Student: What surface does this nanobody cover on its target, a nucleotidyltransferase family protein from a Deltaproteobacteria bacterium?

Target: MSWISVLVLAAGKGQRAGLQKLLLPWRGKTIIEEVIETFLMTKVSEVVVVLGRDYEILRNILSKYPVKVVYNINYATGKASSIKKGLQVIDVRCEGILIAMGDMPLIDPELVNRMIDVFLEKRKIVVPVWEGKKGHPVLFPRAFQAELMKITGDEGGKGIVEKFHSSVFELVTDSPTILMDVDTFEDYERIIEYARSVGYFDK

Starting nanobody: QVQLVESGGGLVQAGGSLRLSCAASGSISGALIIGWYRQAPGKQRELVAAIIGGDRIVYADSVKGRFTLSRDNAKNTVYLQMNSLKPEDTAVYYCNVLGRNSYWGQGTQVTVSS

This is the structural model for those sequences.
């Protein structure tokens, strides 16, 4: 069985105390719990969660899940530091690295499984696309770990996807959920309304 | 507009107890998150206890088992019972209420002497 590790980026970039958006209510749980449960339902072999802001309370909430939790003390410097911290603890057997956001509660586990299946066949970077827009999560072959270790600041894997476009498979999706993150209260309200409109909460 | 007023801080010896109160000027029953934060000198503000979605209570590991968060909706008041206090609990404690808007109190000082 091929080993796929997911890095769930949940460290934040805030430079001052404020609302922890990952704690916002979702289906009787929190946003971060929904995200974690989604990846635990997929074909991934391990879930690594990178925490920063409010580490202690988030670690406590996540303690009931079979996930690896790491603390990124440098979370305020941007997303790249969290990716690098997660890469330091992925299993040596890892063949593919899924980079996922902790603030995207509508990601479909079946989409993630399709991305894994495509990766196992083609051995390319797999990026989901909706209406021409690239979204999350993104799956990188292990061979791209060195490139991921070179990113800086608030940059994610976008520059690598652009630089190595001949090694990218674009997986077309039928819904906008790959673009739907919670950054503001307005985002949260919009995402709740979308979830209601498609019957998400009726399951 | 909701105003939050914290009270109940003070100086206490290690092993002692304090009860913090956060009185709201209006209803907090519709809040998404109600939390207690603390900030020690030179450190970032950290969330130590929260009520999520009206009735789920979560705690930071450093205070779990020692601190108890509760509320009285009739009084629009949130409490933090702090038992078995340690010098590392020394901080300014802030109440936060989040709904469509975020409201903060002015903070109350807790000092735990060894």
């Amino acid at each position: 069985m091929s080993w796929i590790s997911v890095l769930v980026l949940a460290a934040g970039k805030g430079q001052r105390a404020g609302l922890q958006k990952l704690l916002l209510p979702w289906r009787g749980k929190t946003i971060i719990e929904e995200v974690i449960e989604t990846f635990l339902m997929t074909k991934v072999s391990e879930v690594v969660v990178v925490l920063g802001r409010d580490y202690e309370i988030l670690r406590n909430i996540l303690s009931k899940y079979p996930v690896k939790v790491v603390y990124n003390i440098n979370y305020a410097t941007g997303k790249a530091s969290s990716i690098k911290k997660g890469l330091q603890v992925i299993d040596v057997r890892c063949e593919g690295i899924l980079i996922a956001m902790g603030d995207m509660p509508l990601i479909d586990p079946e989409l993630v499984n399709r991305m894994i299946d495509v990766f196992l066949e083609k051995r390319k970077i797999v990026v989901p696309v909706w209406e021409g827009k690239k979204g999350h999560p993104v799956l990188f072959p292990r061979a791209f770990q060195a490139e991921l270790m070179k990113i800086t600041g608030d940059e994610g894997g976008k520059g690598i996807v652009e630089k190595f476009h001949s090694s990218v498979f674009e997986l077309v999706t039928d819904s906008p959920t790959i673009l739907m993150d919670v950054d503001t209260f307005e985002d949260y309200e919009r995402i709740i309304e979308y979830a209601r409109s498609v019957g998400y909460f009726d399951k | 507009q909701v105003q939050l007023v914290e009270s109940g801080g003070g100086l206490v010896q290690a092993g002692g107890s304090l009860r913090l109160s956060c009185a709201a000027s209006g209803s907090i029953s519709g809040a998404l998150i109600i939390g207690w934060y603390r900030q020690a000198p030179g450190k970032q503000r950290e969330l130590v206890a929260a009520i999520i979605g009206g009735d789920r209570i979560v705690y930071a590991d450093s205070v779990k088992g020692r601190f108890t968060l509760s509320r009285d909706n009739a009084k629009n008041t949130v409490y933090l019972q702090m038992n078995s206090l340690k010098p590392e609990d020394t901080a300014v404690y802030y109440c936060n209420v989040l709904g469509r808007n975020s409201y903060w109190g002015q903070g109350t000082q807790v000092t735990v002497s060894s």

Tutor: It covers a hydrophobic stretch around target Leu19, Leu23, Leu24 and Pro25, plus helices bearing Glu33, Ile57 and Phe185. Numbering runs sequentially along each chain, without an antibody scheme. All structures and binding changes here are computed predictions, not observations.

Student: What happens when binder arginine 56 goes to asparagine?

Tutor: This CDR2 arginine forms a salt bridge with target Glu33, close to target Lys64. The mutation is predicted to weaken binding. Asn56 makes no lasting contact, suggesting the bridge outweighs any repulsion from the lysine.

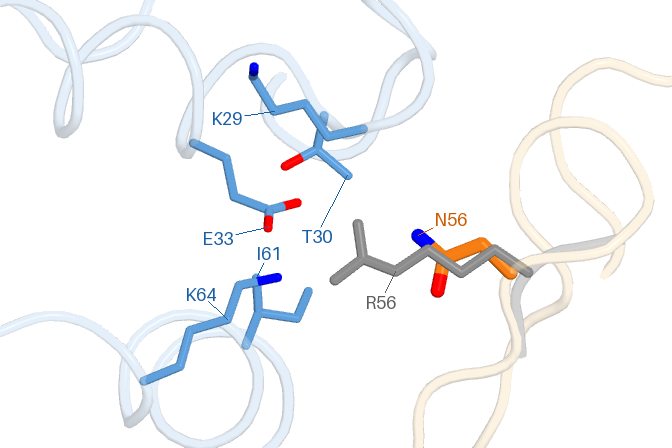
Arginine 56 to asparagine near target Glu33 and Lys64, with the old side chain gray, the new orange and target residues blue. Here and below, any dashes link polar atoms that lie close in one sampled model; the discussion ignores those that don't recur across predictions.

Student: And glycine 99 to arginine, in CDR3?

Tutor: Gly99 only grazes target Phe185. Predicted affinity is about the same, so glycine stays. Arginine adds no firm contact, and binder Leu32 loses its packing against target Tyr188.

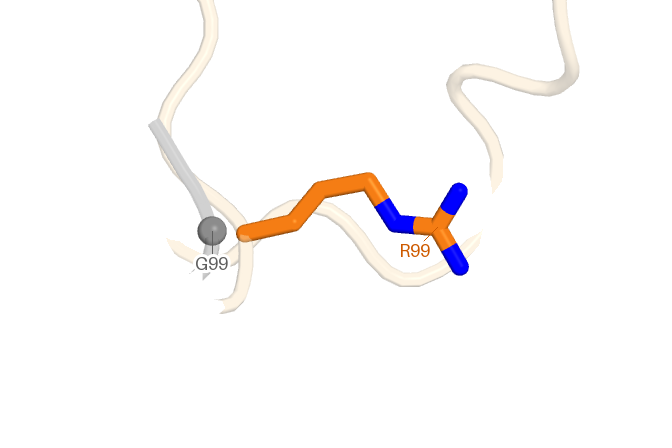
Glycine 99 to arginine, with no target residue close enough to draw.

Student: What about arginine 56 to lysine, tyrosine 59 to arginine and arginine 100 to glutamine together?

Tutor: Arg56 pairs with target Glu33, Tyr59's backbone hydrogen-bonds to target Asn60, and CDR3's Arg100 meets target Phe185 and Glu189. The trial brings a large predicted loss. The first two interactions survive, but Gln100 loses the Glu189 salt bridge and most of the packing, a plausible cause that is not isolated.

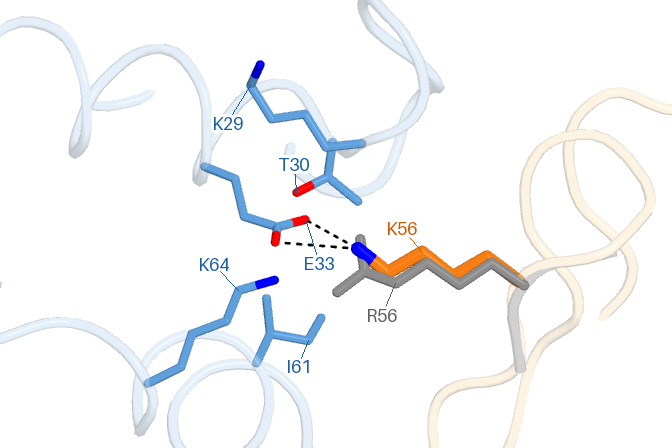
Arginine 56 to lysine near target Glu33 and Lys64.

Student: How does isoleucine 52 to threonine fare?

Tutor: Ile52, in CDR2, rests against target Leu23, Pro25 and Thr30. The variant scores far below the working design. It has no reliable pose, but a smaller, polar side chain probably suits this greasy patch poorly.

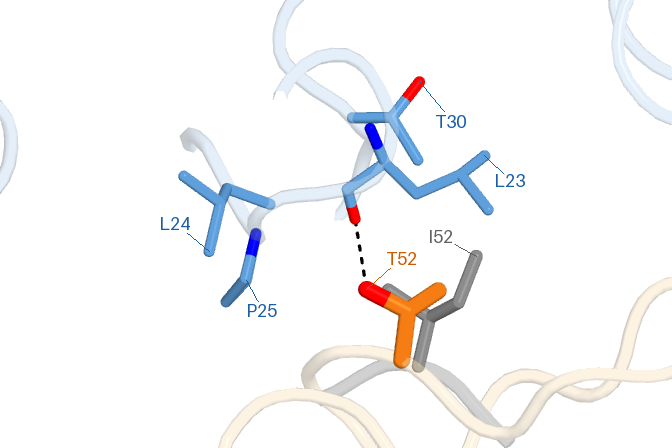
Isoleucine 52 to threonine near target Leu23, Pro25 and Thr30.

Student: Suppose we combine isoleucine 33 to leucine, isoleucine 52 to serine and glycine 53 to glutamine?

Tutor: CDR1's Ile33 contacts target Leu19, Leu23 and Leu24, Ile52 covers its patch, and Gly53 brushes target Pro25. Predicted affinity is much lower. Leu33 keeps its partners, while Ser52 and Gln53 only skim Pro25. Lost packing at 52 may outweigh two hydrogen bonds gained elsewhere.

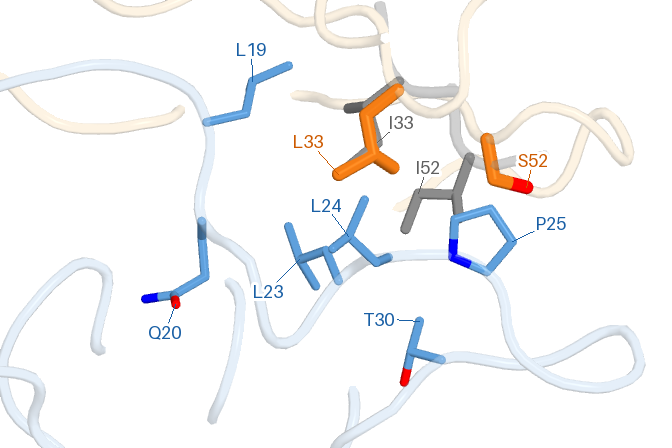
Isoleucine 33 to leucine and isoleucine 52 to serine near target Leu23, Leu24 and Pro25.

Student: And isoleucine 52 to tryptophan, arginine 56 to tyrosine and arginine 100 to tryptophan?

Tutor: The originals supply that same packing and the salt bridges to target Glu33 and Glu189. This combination is predicted to diminish binding sharply. No dependable pose emerges, so crowding and lost charge pairing are only guesses.

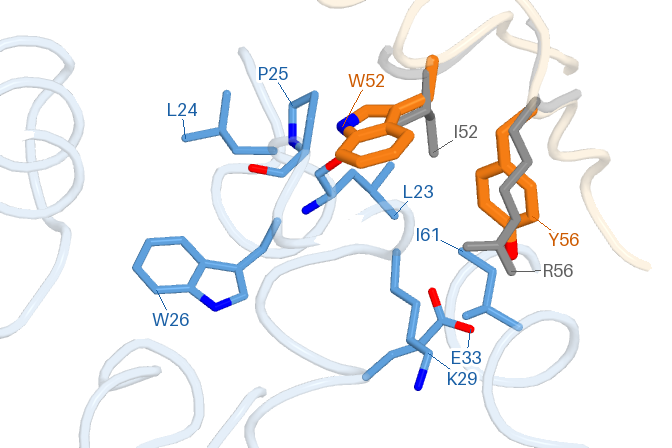
Isoleucine 52 to tryptophan and arginine 56 to tyrosine, overlaid on the earlier pose near target Leu23, Pro25 and Glu33.

Student: What does alanine 50 to methionine do?

Tutor: Ala50, in CDR2, lightly touches target Ile57. The predicted loss is large. Met50 reaches target Leu23, while binder Leu32 loses target Tyr188. The extra bulk may shift the nanobody's seating.

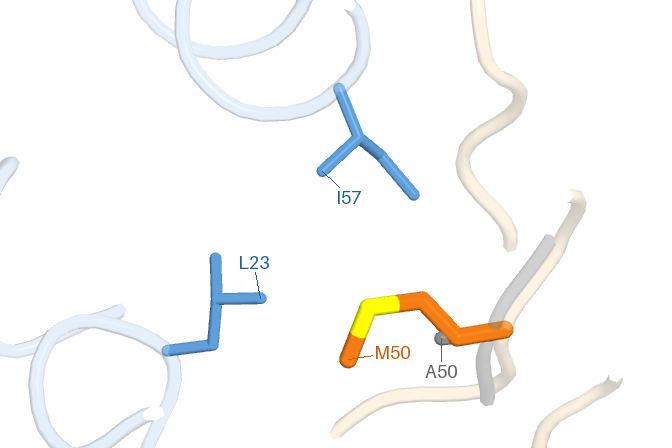
Alanine 50 to methionine near target Leu23 and Ile57.

Student: How about arginine 56 to glycine, leucine 98 to isoleucine and glycine 99 to leucine?

Tutor: Their target partners are, respectively, Glu33, Leu19 and, faintly, Phe185. The trial scores far below the working design. Both CDR3 contacts persist, but the salt bridge disappears, which probably explains part of the drop.

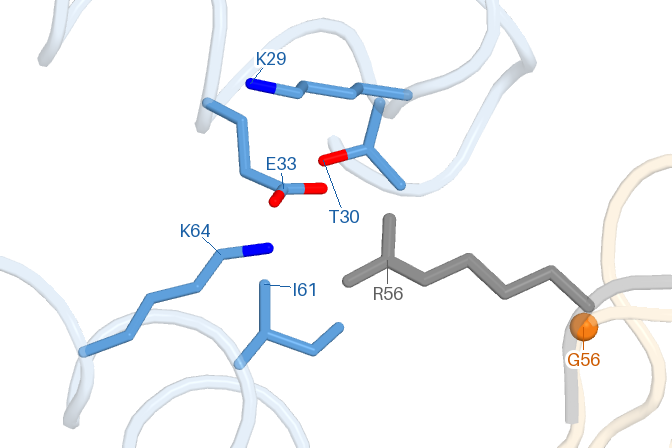
Arginine 56 to glycine near target Glu33 and Lys64.

Student: And leucine 32 to threonine, in CDR1?

Tutor: Leu32 lies against target Pro25, Phe185 and Tyr188. Predicted binding is essentially unchanged, and leucine stays. Thr32 keeps the first two contacts, so the third seems dispensable.

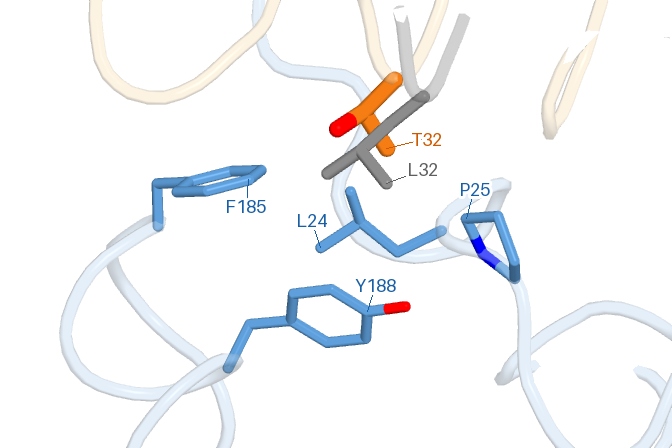
Leucine 32 to threonine near target Pro25, Phe185 and Tyr188.

Student: What about glycine 53 to valine?

Tutor: Gly53, in CDR2, scarcely reaches target Pro25. The mutation is predicted to strengthen binding and enters the working design. Val53 nestles against target Pro25, Gly28 and Lys29. Covering that loop apparently outweighs binder Ile52 losing target Pro25 and Thr30, and binder Leu32 losing target Tyr188.

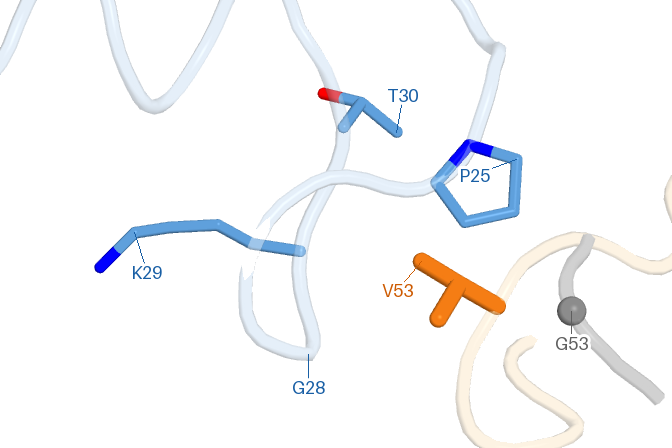
Glycine 53 to valine near target Pro25, Gly28 and Lys29.

Student: From there, isoleucine 33 to serine?

Tutor: Ile33 now sits against target Leu23 and Leu24. Predicted affinity is far lower. Ser33 holds no stable contact, and other binder contacts with target Phe185 and Glu56 drop away. Those leucines likely need a sizeable hydrophobic partner.

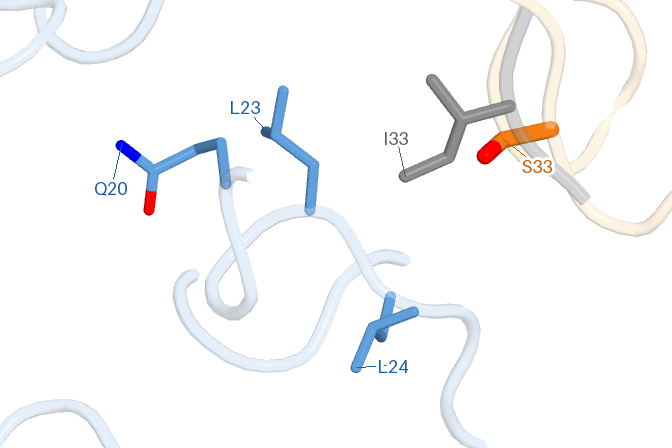
Isoleucine 33 to serine near target Leu23 and Leu24.

Student: And leucine 32 to tyrosine, isoleucine 33 to threonine and valine 53 to glutamine?

Tutor: Together the originals cover target Leu23 through Pro25, Gly28, Lys29 and Phe185. The trial is predicted to weaken binding greatly. Its pose is uncertain, though added polarity at three packing positions could be responsible.

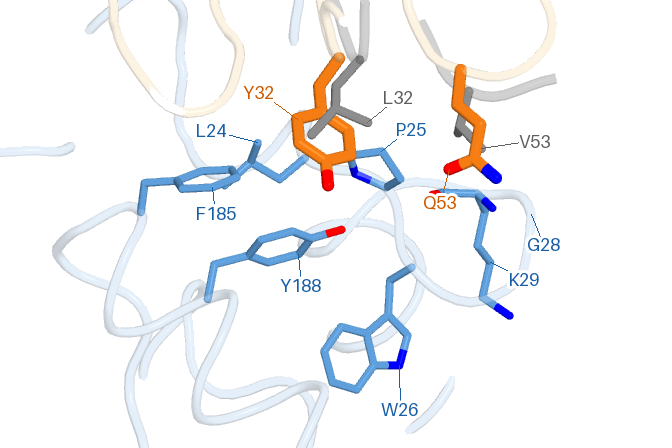
Valine 53 to glutamine and leucine 32 to tyrosine near target Pro25, Lys29 and Phe185.

Student: What happens with glycine 99 to methionine?

Tutor: Gly99 still just brushes target Phe185. This is a predicted gain, and it is carried forward. Met99 also only brushes Phe185, so its contacts don't explain the result. Elsewhere, binder Asp61 gains contacts with target Glu56 and Asn60, while binder Lys64 loses its hydrogen bond to that asparagine.

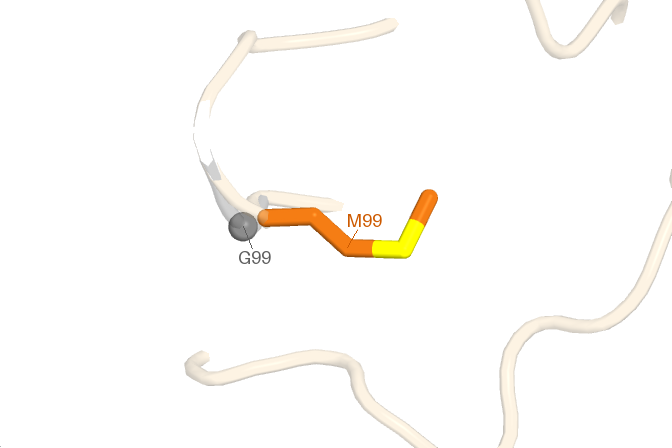
Glycine 99 to methionine, with no target residue close enough to draw.

Student: How about leucine 32 to isoleucine, isoleucine 33 to leucine and leucine 98 to valine?

Tutor: Leu32 touches target Pro25 and Phe185, Ile33 target Leu23 and Leu24, and Leu98 target Leu19. The set is predicted to boost binding and joins the working design. Those contacts remain, Ile32 adds target Tyr188, and Val98 adds target Phe185. Binder Ile52 regains target Thr30, though some contacts with target Glu56 and Asn60 go. A closer hydrophobic fit seems likely, but no single mutation can take the credit.

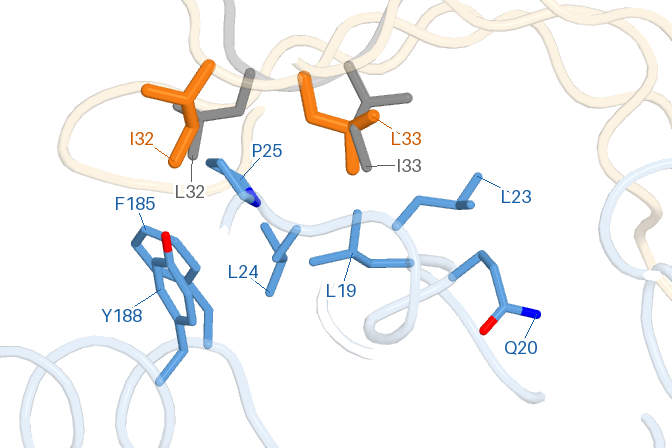
Leucine 32 to isoleucine and isoleucine 33 to leucine near target Leu23, Leu24, Phe185 and Tyr188.

Student: And isoleucine 32 to phenylalanine, arginine 56 to asparagine and tyrosine 59 to methionine?

Tutor: Ile32 meets target Pro25, Phe185 and Tyr188, Arg56 pairs with target Glu33, and Tyr59 grazes target Ile57 and Asn60. The variant scores far below the working design. Phe32 misses Tyr188, the salt bridge vanishes, and binder Leu33 and Ile52 each lose a target leucine. These losses probably outweigh the new contacts, including Met59's backbone hydrogen bond to Asn60.

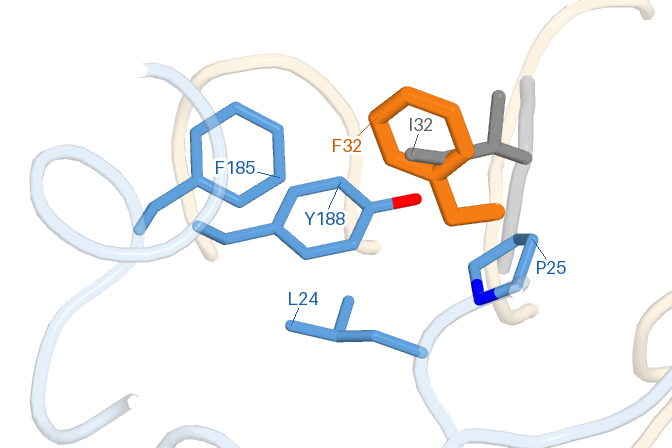
Isoleucine 32 to phenylalanine near target Pro25, Phe185 and Tyr188.

Student: Which design comes out best overall?

Tutor: The one carrying Ile32, Leu33, Val53, Val98 and Met99, with a confidently modelled interface and much higher predicted affinity than the start: QVQLVESGGGLVQAGGSLRLSCAASGSISGAILIGWYRQAPGKQRELVAAIIVGDRIVYADSVKGRFTLSRDNAKNTVYLQMNSLKPEDTAVYYCNVVMRNSYWGQGTQVTVSS

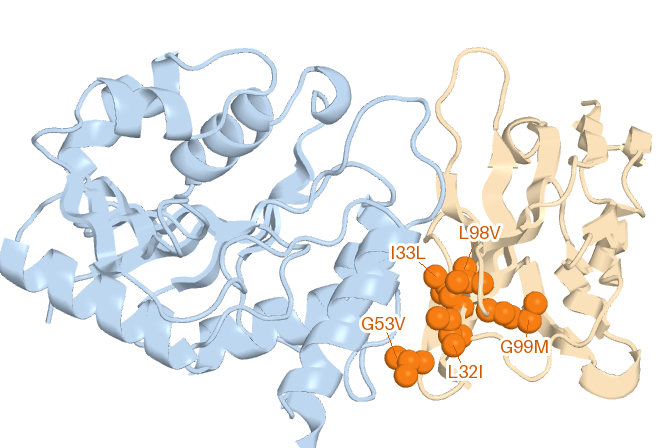
The final complex, with the target pale blue, the binder pale orange and side chains that differ from the start as orange spheres.

Student: So what does this target want from a binder?

Tutor: The predictions favor aliphatic side chains at binder positions 33 and 52 against the target's Leu23 patch, valine at 53 against the Pro25 loop, and compact branched residues at 32 and 98 near target Phe185. They also favor binder Arg56 opposite target Glu33 and, for unclear reasons, methionine at 99. Framework contacts around target Glu56 and Ile57 complete the interface, though no trial mutates those framework residues. The predictions argue against small polar residues at binder positions 33 and 52, methionine's bulk at 50, and removing the positive charge at 56.